# Mutating a nanobody against a bacterial MORN repeat variant

The nanobody covers a run of β-strands and adjoining loops on its target, a bacterial MORN repeat variant. This surface mixes aromatic and aliphatic side chains with histidines and arginines.

Target sequence: MPETHVTEGIHDERHRDGSLRARGPVVDGRPHGYLEWFRLDGTRLHSGTFEHGRQVGEWTTYDRTGAPYRTTTVR

Starting nanobody: QLQLVESGGGLVQAGGSMRLSCAASGTDNILSIGWHRQAPGKQRELVAKILFGLTNYDDSVKGRFTISRDNTKNTVYLQMNSLKVEDTAVYYCAAKDLADPLPTYWGQGTQVTVSS

All structures and changes in binding described here come from prediction, not experiment. Residues are numbered sequentially along each chain, without an antibody numbering scheme. Each mutant is made from and compared with the working design, the best so far.

## 1. L98F

L98F, in CDR3, is predicted to be advantageous. Leucine rests against target W37 and H46, whereas phenylalanine reaches target H15, R21, W37 and L45 and hydrogen-bonds to H46 through its backbone. The broader ring may help, as may new hydrogen bonds elsewhere, including one from binder N29 to target R21. This mutant becomes the working design.

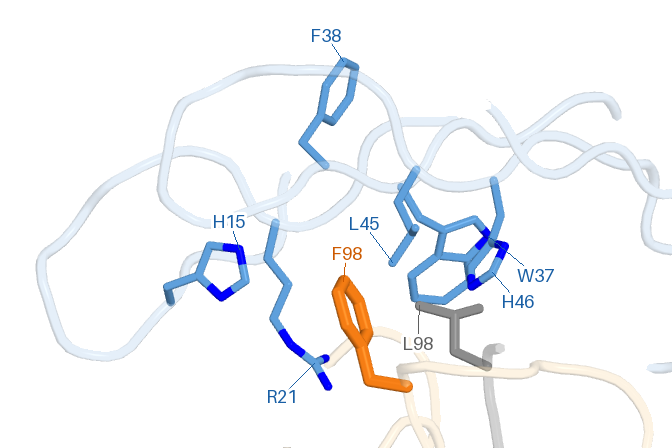
L98F near target H15, R21, W37 and L45, with the old side chain gray, the new one orange and target residues blue. In every panel, a dashed line is a polar contact in that particular model; some don't hold up in repeat predictions, and the text doesn't count them.

## 2. F52H/N56I

The CDR2 pair F52H/N56I is predicted to be tolerated, with little net change. Histidine keeps phenylalanine's contacts with target H11, A22, R23, P31 and L35, suggesting that another flat ring can serve here. Isoleucine stays against target R30 but cannot make asparagine's hydrogen bond to the target G29 backbone. Neither mutation is kept.

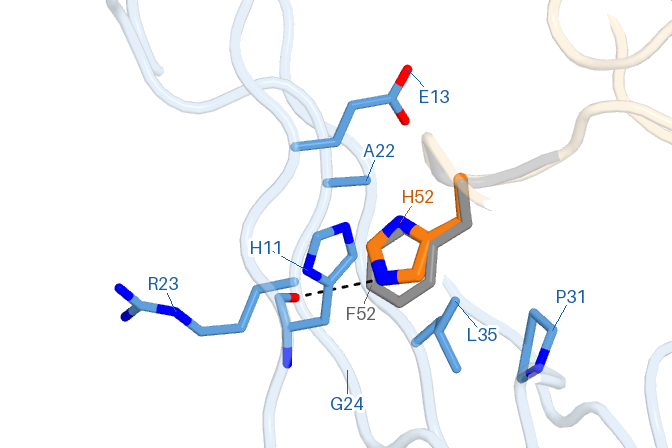
F52H among target H11, A22, R23, P31 and L35.

## 3. L54H/N56S

L54H/N56S, also in CDR2, is predicted to be severely damaging. In the working design, L54 lies against target H11, V26 and R30, and N56 bonds to the target G29 backbone. The mutant cannot be placed reliably on the target, so lost hydrophobic packing is only a possible explanation. It is discarded.

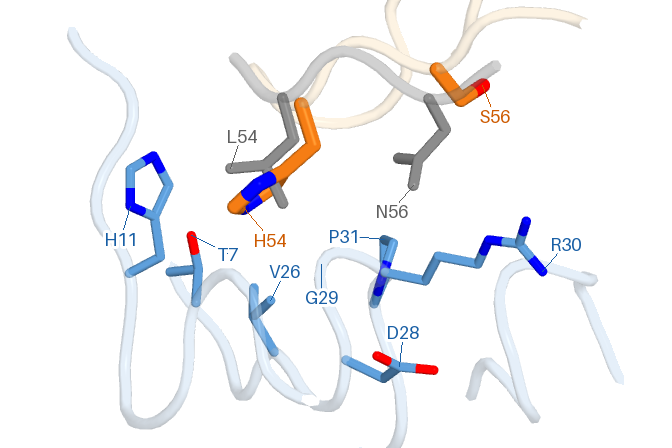
L54H/N56S beside target H11, V26, G29 and R30.

## 4. N29Q/F98I

Combining N29Q in CDR1 with F98I in CDR3 is predicted to be damaging. The longer glutamine leaves target R21 for L45 and H46. Isoleucine touches target W37 and H46 but lacks the ring's reach to H15 and R21. Both mutations withdraw contact from that arginine, so either could be responsible, and the working design stands.

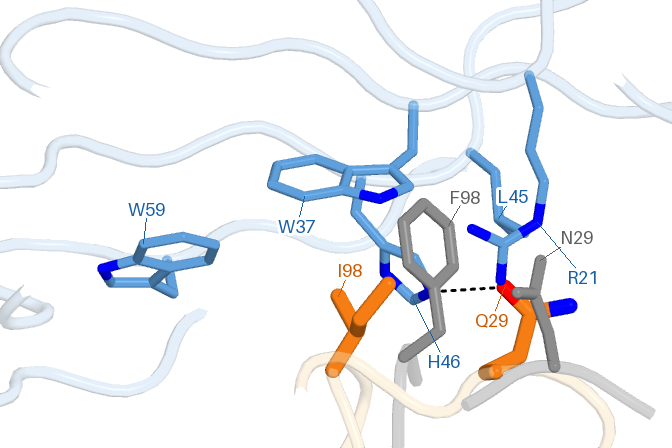
N29Q/F98I with target R21, W37, L45 and H46, the old binder overlaid on the new pose.

## 5. I30R

For I30R in CDR1, the predicted effect is damaging. The backbone hydrogen bond from this position to target R21 survives, but the binder shifts, and its N29 and N56 lose their bonds to target R21 and G29. A positive charge near the target arginine may be unfavorable. Isoleucine stays.

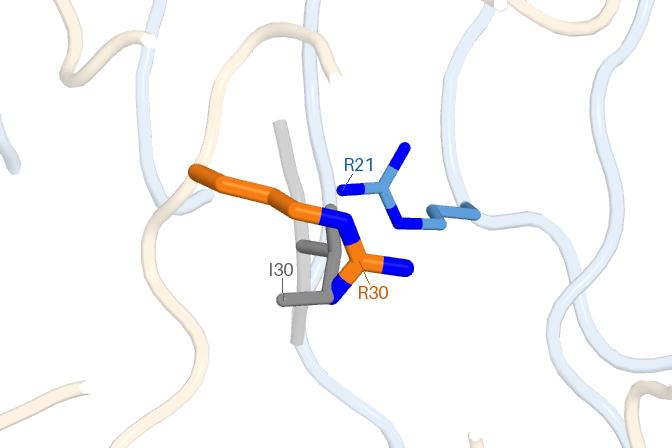
I30R beside target R21, the old binder overlaid on the new pose.

## 6. L31F/P103A

L31F/P103A is predicted to be advantageous. In CDR1, leucine touches only target W37, while phenylalanine meets W37, F50 and W59, an aromatic patch suited to another ring. Binder position 103, in CDR3, has no lasting target contact before or after. The contacts point toward F31, but removing proline could alter the loop, and the effects are not separated. Both mutations enter the working design.

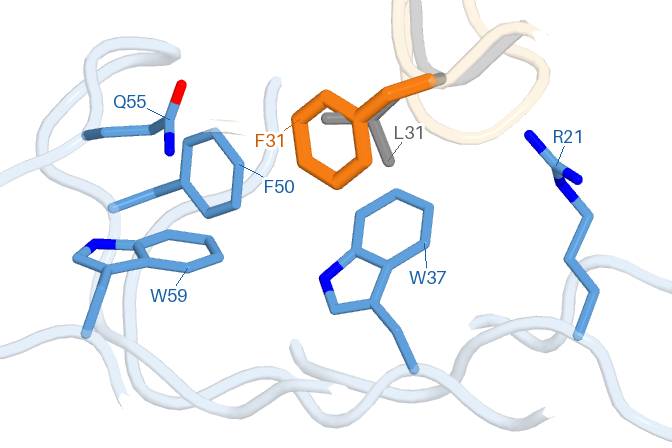
L31F among target W37, F50, Q55 and W59.

## 7. N29I/P101M

N29I/P101M is predicted to be strongly damaging. Isoleucine cannot supply asparagine's hydrogen bond and only grazes target R21. In CDR3, methionine preserves proline's contacts with target H46 and W59 but loses the backbone hydrogen bond to Q55. Either lost bond, or a more flexible loop, could contribute. The pair is dropped.

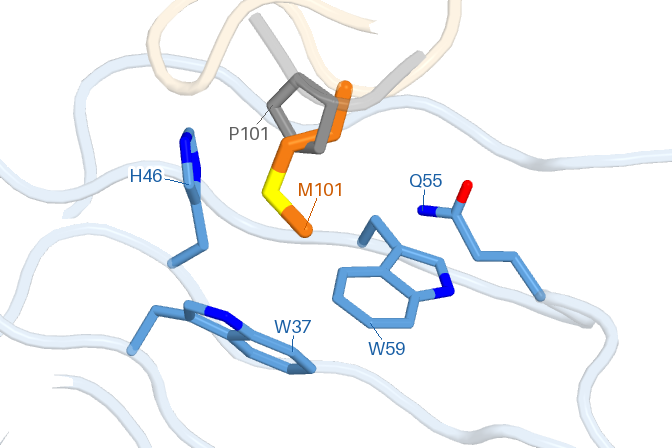
P101M near target H46, Q55 and W59.

## 8. F31V/D100E

The prediction for F31V/D100E is severely damaging. Valine contacts target F50 and Q55 but misses W37 and W59, and the binder moves. In CDR3, glutamate maintains aspartate's salt bridge to target R70. Shrinking binder F31 therefore seems the likelier cause, though the longer acid may also matter. Neither is adopted.

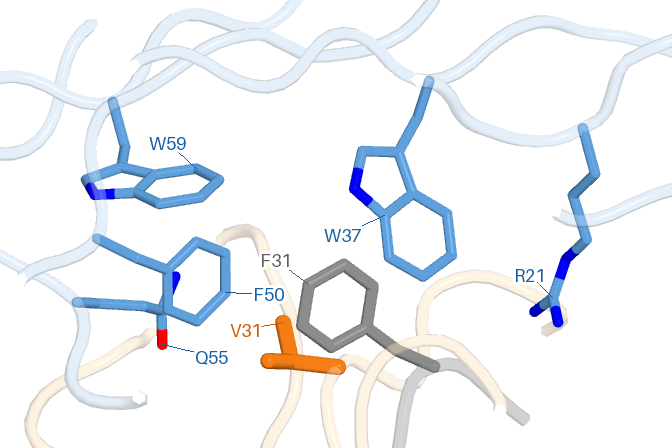
F31V with target W37, F50, Q55 and W59.

## 9. F52N/P101H

F52N/P101H is predicted to be highly damaging. Binder F52 spreads across target H11, E13, A22 to G24, V26, L35 and W37. Asparagine retains only the W37 contact and a backbone bond to H11. Binder H101 still meets target H46, Q55 and W59, so the loss of the ring at 52 is the more plausible explanation. The working design is unchanged.

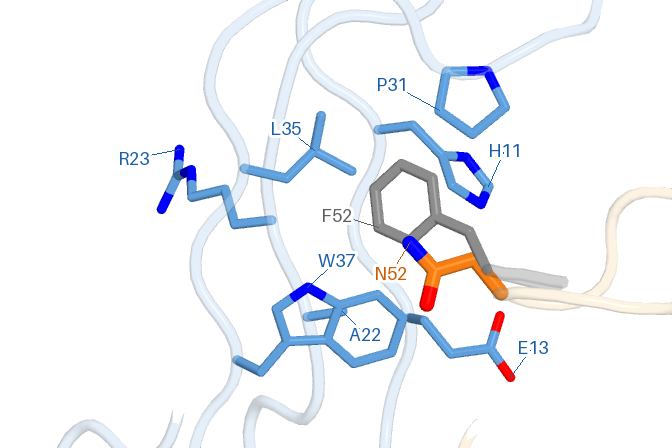
F52N among target H11, A22, R23, L35 and W37.

## 10. K49R/L51Y

In CDR2, K49R/L51Y is predicted to be strongly damaging. Lysine hydrogen-bonds to the backbone of target G53, which arginine merely brushes. Tyrosine keeps leucine's contact with target F50 but trades W37 for P31 and G53. Either larger side chain may fit poorly beside this target loop, and neither is kept.

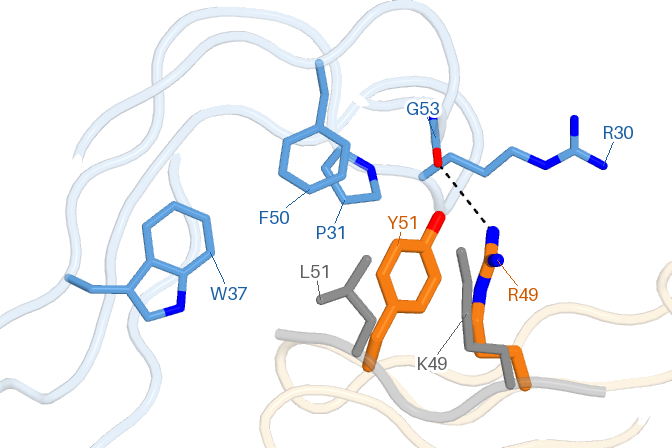
K49R/L51Y near target P31, W37, F50 and G53.

## 11. N29Y

N29Y is predicted to be severely damaging. Tyrosine settles against target L40, giving up the hydrogen bond to R21, while binder L51 and F52 lose touch with target W37. This single mutation suggests that position 29 is better filled by a short polar partner for the arginine than by a bulky ring. The mutant is set aside.

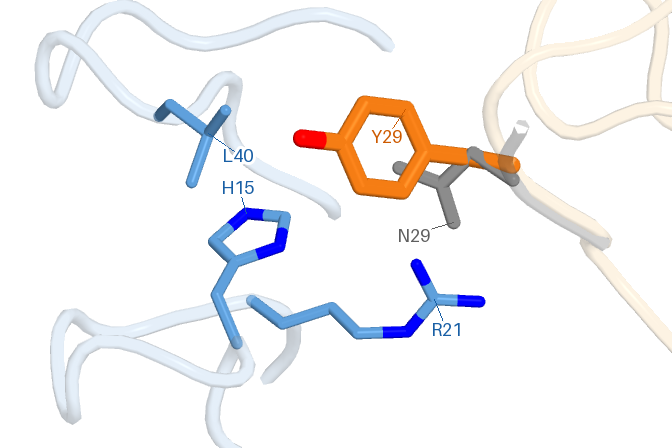
N29Y with target H15, R21 and L40.

## 12. F31L/L102E

Together, F31L/L102E are predicted to be highly damaging. Leucine at 31 holds target W37 and F50 but exchanges W59 for Q55. In CDR3, glutamate replaces leucine's packing against target W59 and T72 with a hydrogen bond to the R75 backbone. The binder shifts, and its N29 and I30 lose their bonds to target R21. Both mutations withdraw from W59, which may explain the cost, and both are dropped.

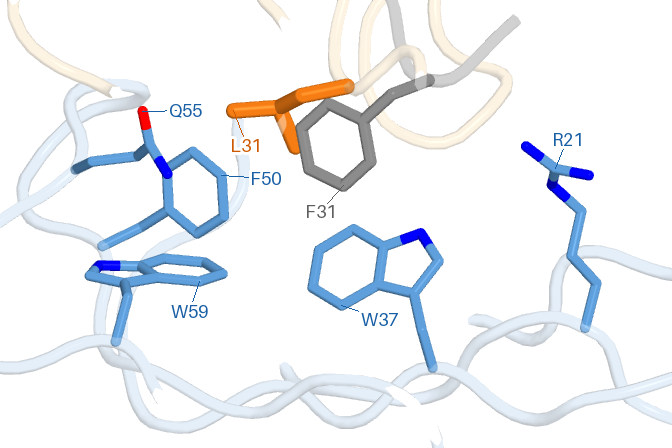
F31L beside target W37, F50, Q55 and W59.

## 13. N29D/A99T

N29D/A99T is predicted to be tolerated, leaving binding about level. Aspartate turns the hydrogen bond with target R21 into a salt bridge, and threonine in CDR3, like alanine, only skims target H46. Framework residue N71 loses its backbone bond to target R16, possibly offsetting the charge pairing. The working design stays as it is.

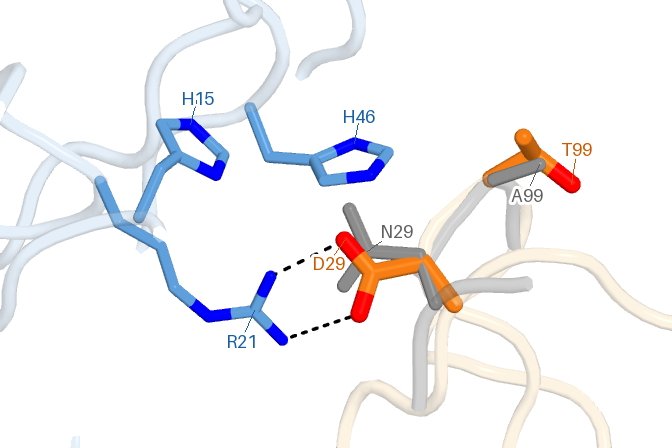
N29D/A99T near target H15, R21 and H46.

## 14. K49S/L102Q

A strongly damaging effect is predicted for K49S/L102Q. The short serine loses lysine's bond to target G53. Glutamine leaves target W59 and T72 to touch V74 and bond to the T73 backbone. As in mutant 12, a polar residue at 102 accompanies a large predicted loss, but again its share is not isolated. Neither mutation goes forward.

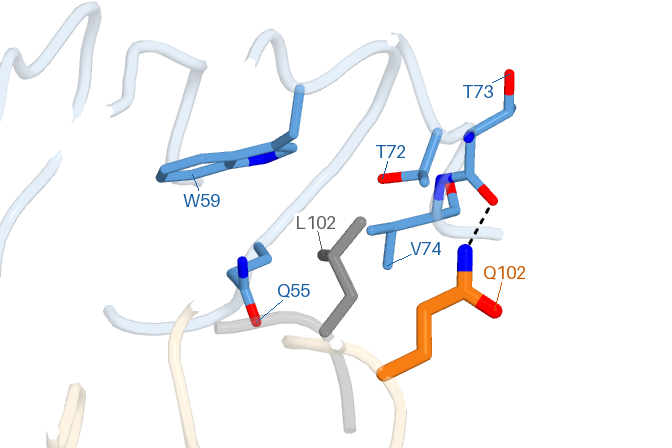
L102Q with target W59, T72, T73 and V74.

## 15. F52M/L54N

F52M/L54N is predicted to be severely damaging. Methionine touches only target H11 and P31, much less than the ring covers. Asparagine gives up leucine's contacts with target V26 and R30 and bonds to the G29 backbone. A flexible chain and a new hydrogen bond apparently cannot replace this CDR2 packing, so F52 and L54 remain.

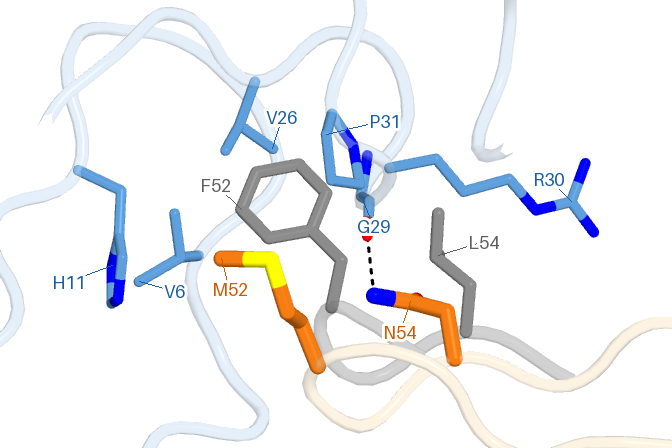
F52M/L54N with target H11, V26, G29, R30 and P31, the old binder overlaid on the new pose.

## 16. F98L/A99L

F98L/A99L is predicted to be tolerated, with essentially no change. Leucine at 98 loses target H15, R21 and F38 but keeps W37, L45 and the backbone bond to H46. Leucine at 99, like alanine, makes only glancing contact. The ring at 98 appears dispensable in this setting, but the pair is not adopted.

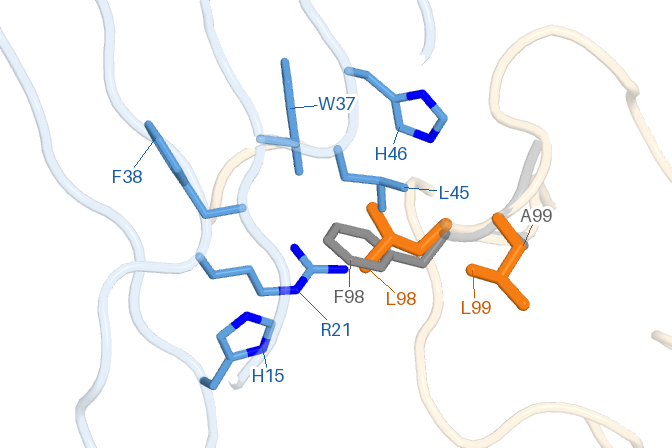
F98L/A99L among target H15, R21, W37, L45 and H46.

## 17. N29D/F98L

N29D/F98L is predicted to be advantageous. Aspartate forms a salt bridge to target R21 in place of asparagine's hydrogen bond. Leucine relinquishes the ring's contact with that arginine while holding target W37, L45 and H46. Each mutation appears earlier in a neutral pair, so they may cooperate, perhaps because leucine leaves more room for the charge pairing. The contacts do not settle this. Both are kept.

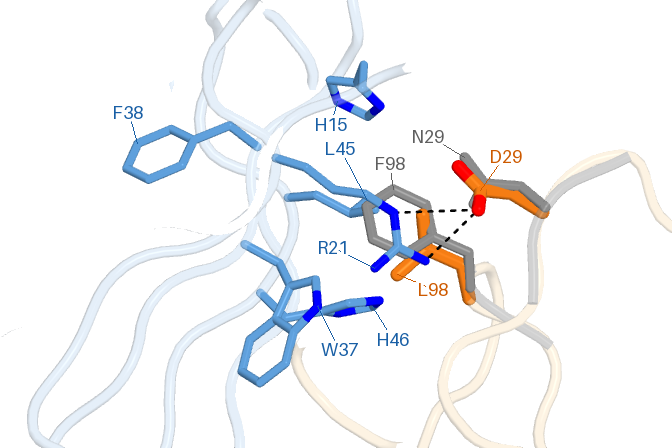
N29D/F98L with target H15, R21, W37, L45 and H46.

## The resulting design

Mutant 17 is the best overall and is predicted to bind far better than the starting nanobody. It carries N29D/L31F/P103A, with position 98 back at its original leucine, and its interface is modelled with confidence.

Final sequence: QLQLVESGGGLVQAGGSMRLSCAASGTDDIFSIGWHRQAPGKQRELVAKILFGLTNYDDSVKGRFTISRDNTKNTVYLQMNSLKVEDTAVYYCAAKDLADPLATYWGQGTQVTVSS

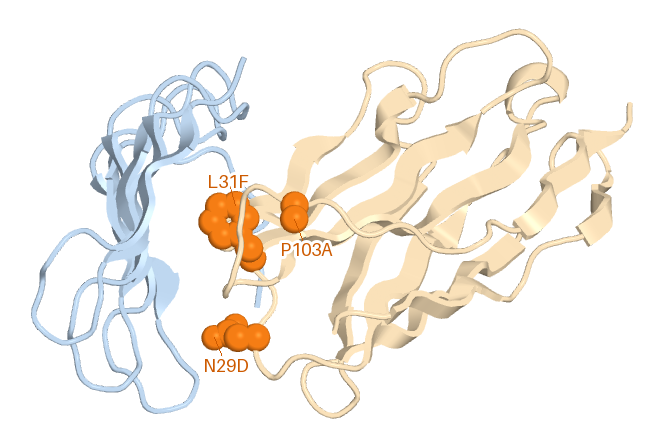
The whole final complex, with the target pale blue, the binder pale orange and side chains that differ from the start as orange spheres.

## What this target wants from a binder

The predictions favor broad hydrophobic coverage, with a short polar partner for target R21. Aspartate or asparagine at binder position 29 fills that role. Tyrosine there fares poorly, as do pairs containing glutamine or isoleucine, and so does arginine at neighboring position 30.

Flat rings are favored at binder positions 31 and 52: phenylalanine at 31 against target W37, F50 and W59, and phenylalanine or possibly histidine at 52 over target H11, A22, R23 and L35. Every mutant that removes either ring is predicted to bind much worse, although each carries a second mutation. Binder position 98 accepts leucine or phenylalanine against target W37 and L45, with the preference apparently depending on the surrounding sequence.

On the less direct evidence of paired mutations, the predictions also favor keeping binder K49, P101 and the leucines at 51, 54 and 102. In particular, they argue against replacing L54 or L102 with polar side chains, even ones that find a new hydrogen bond.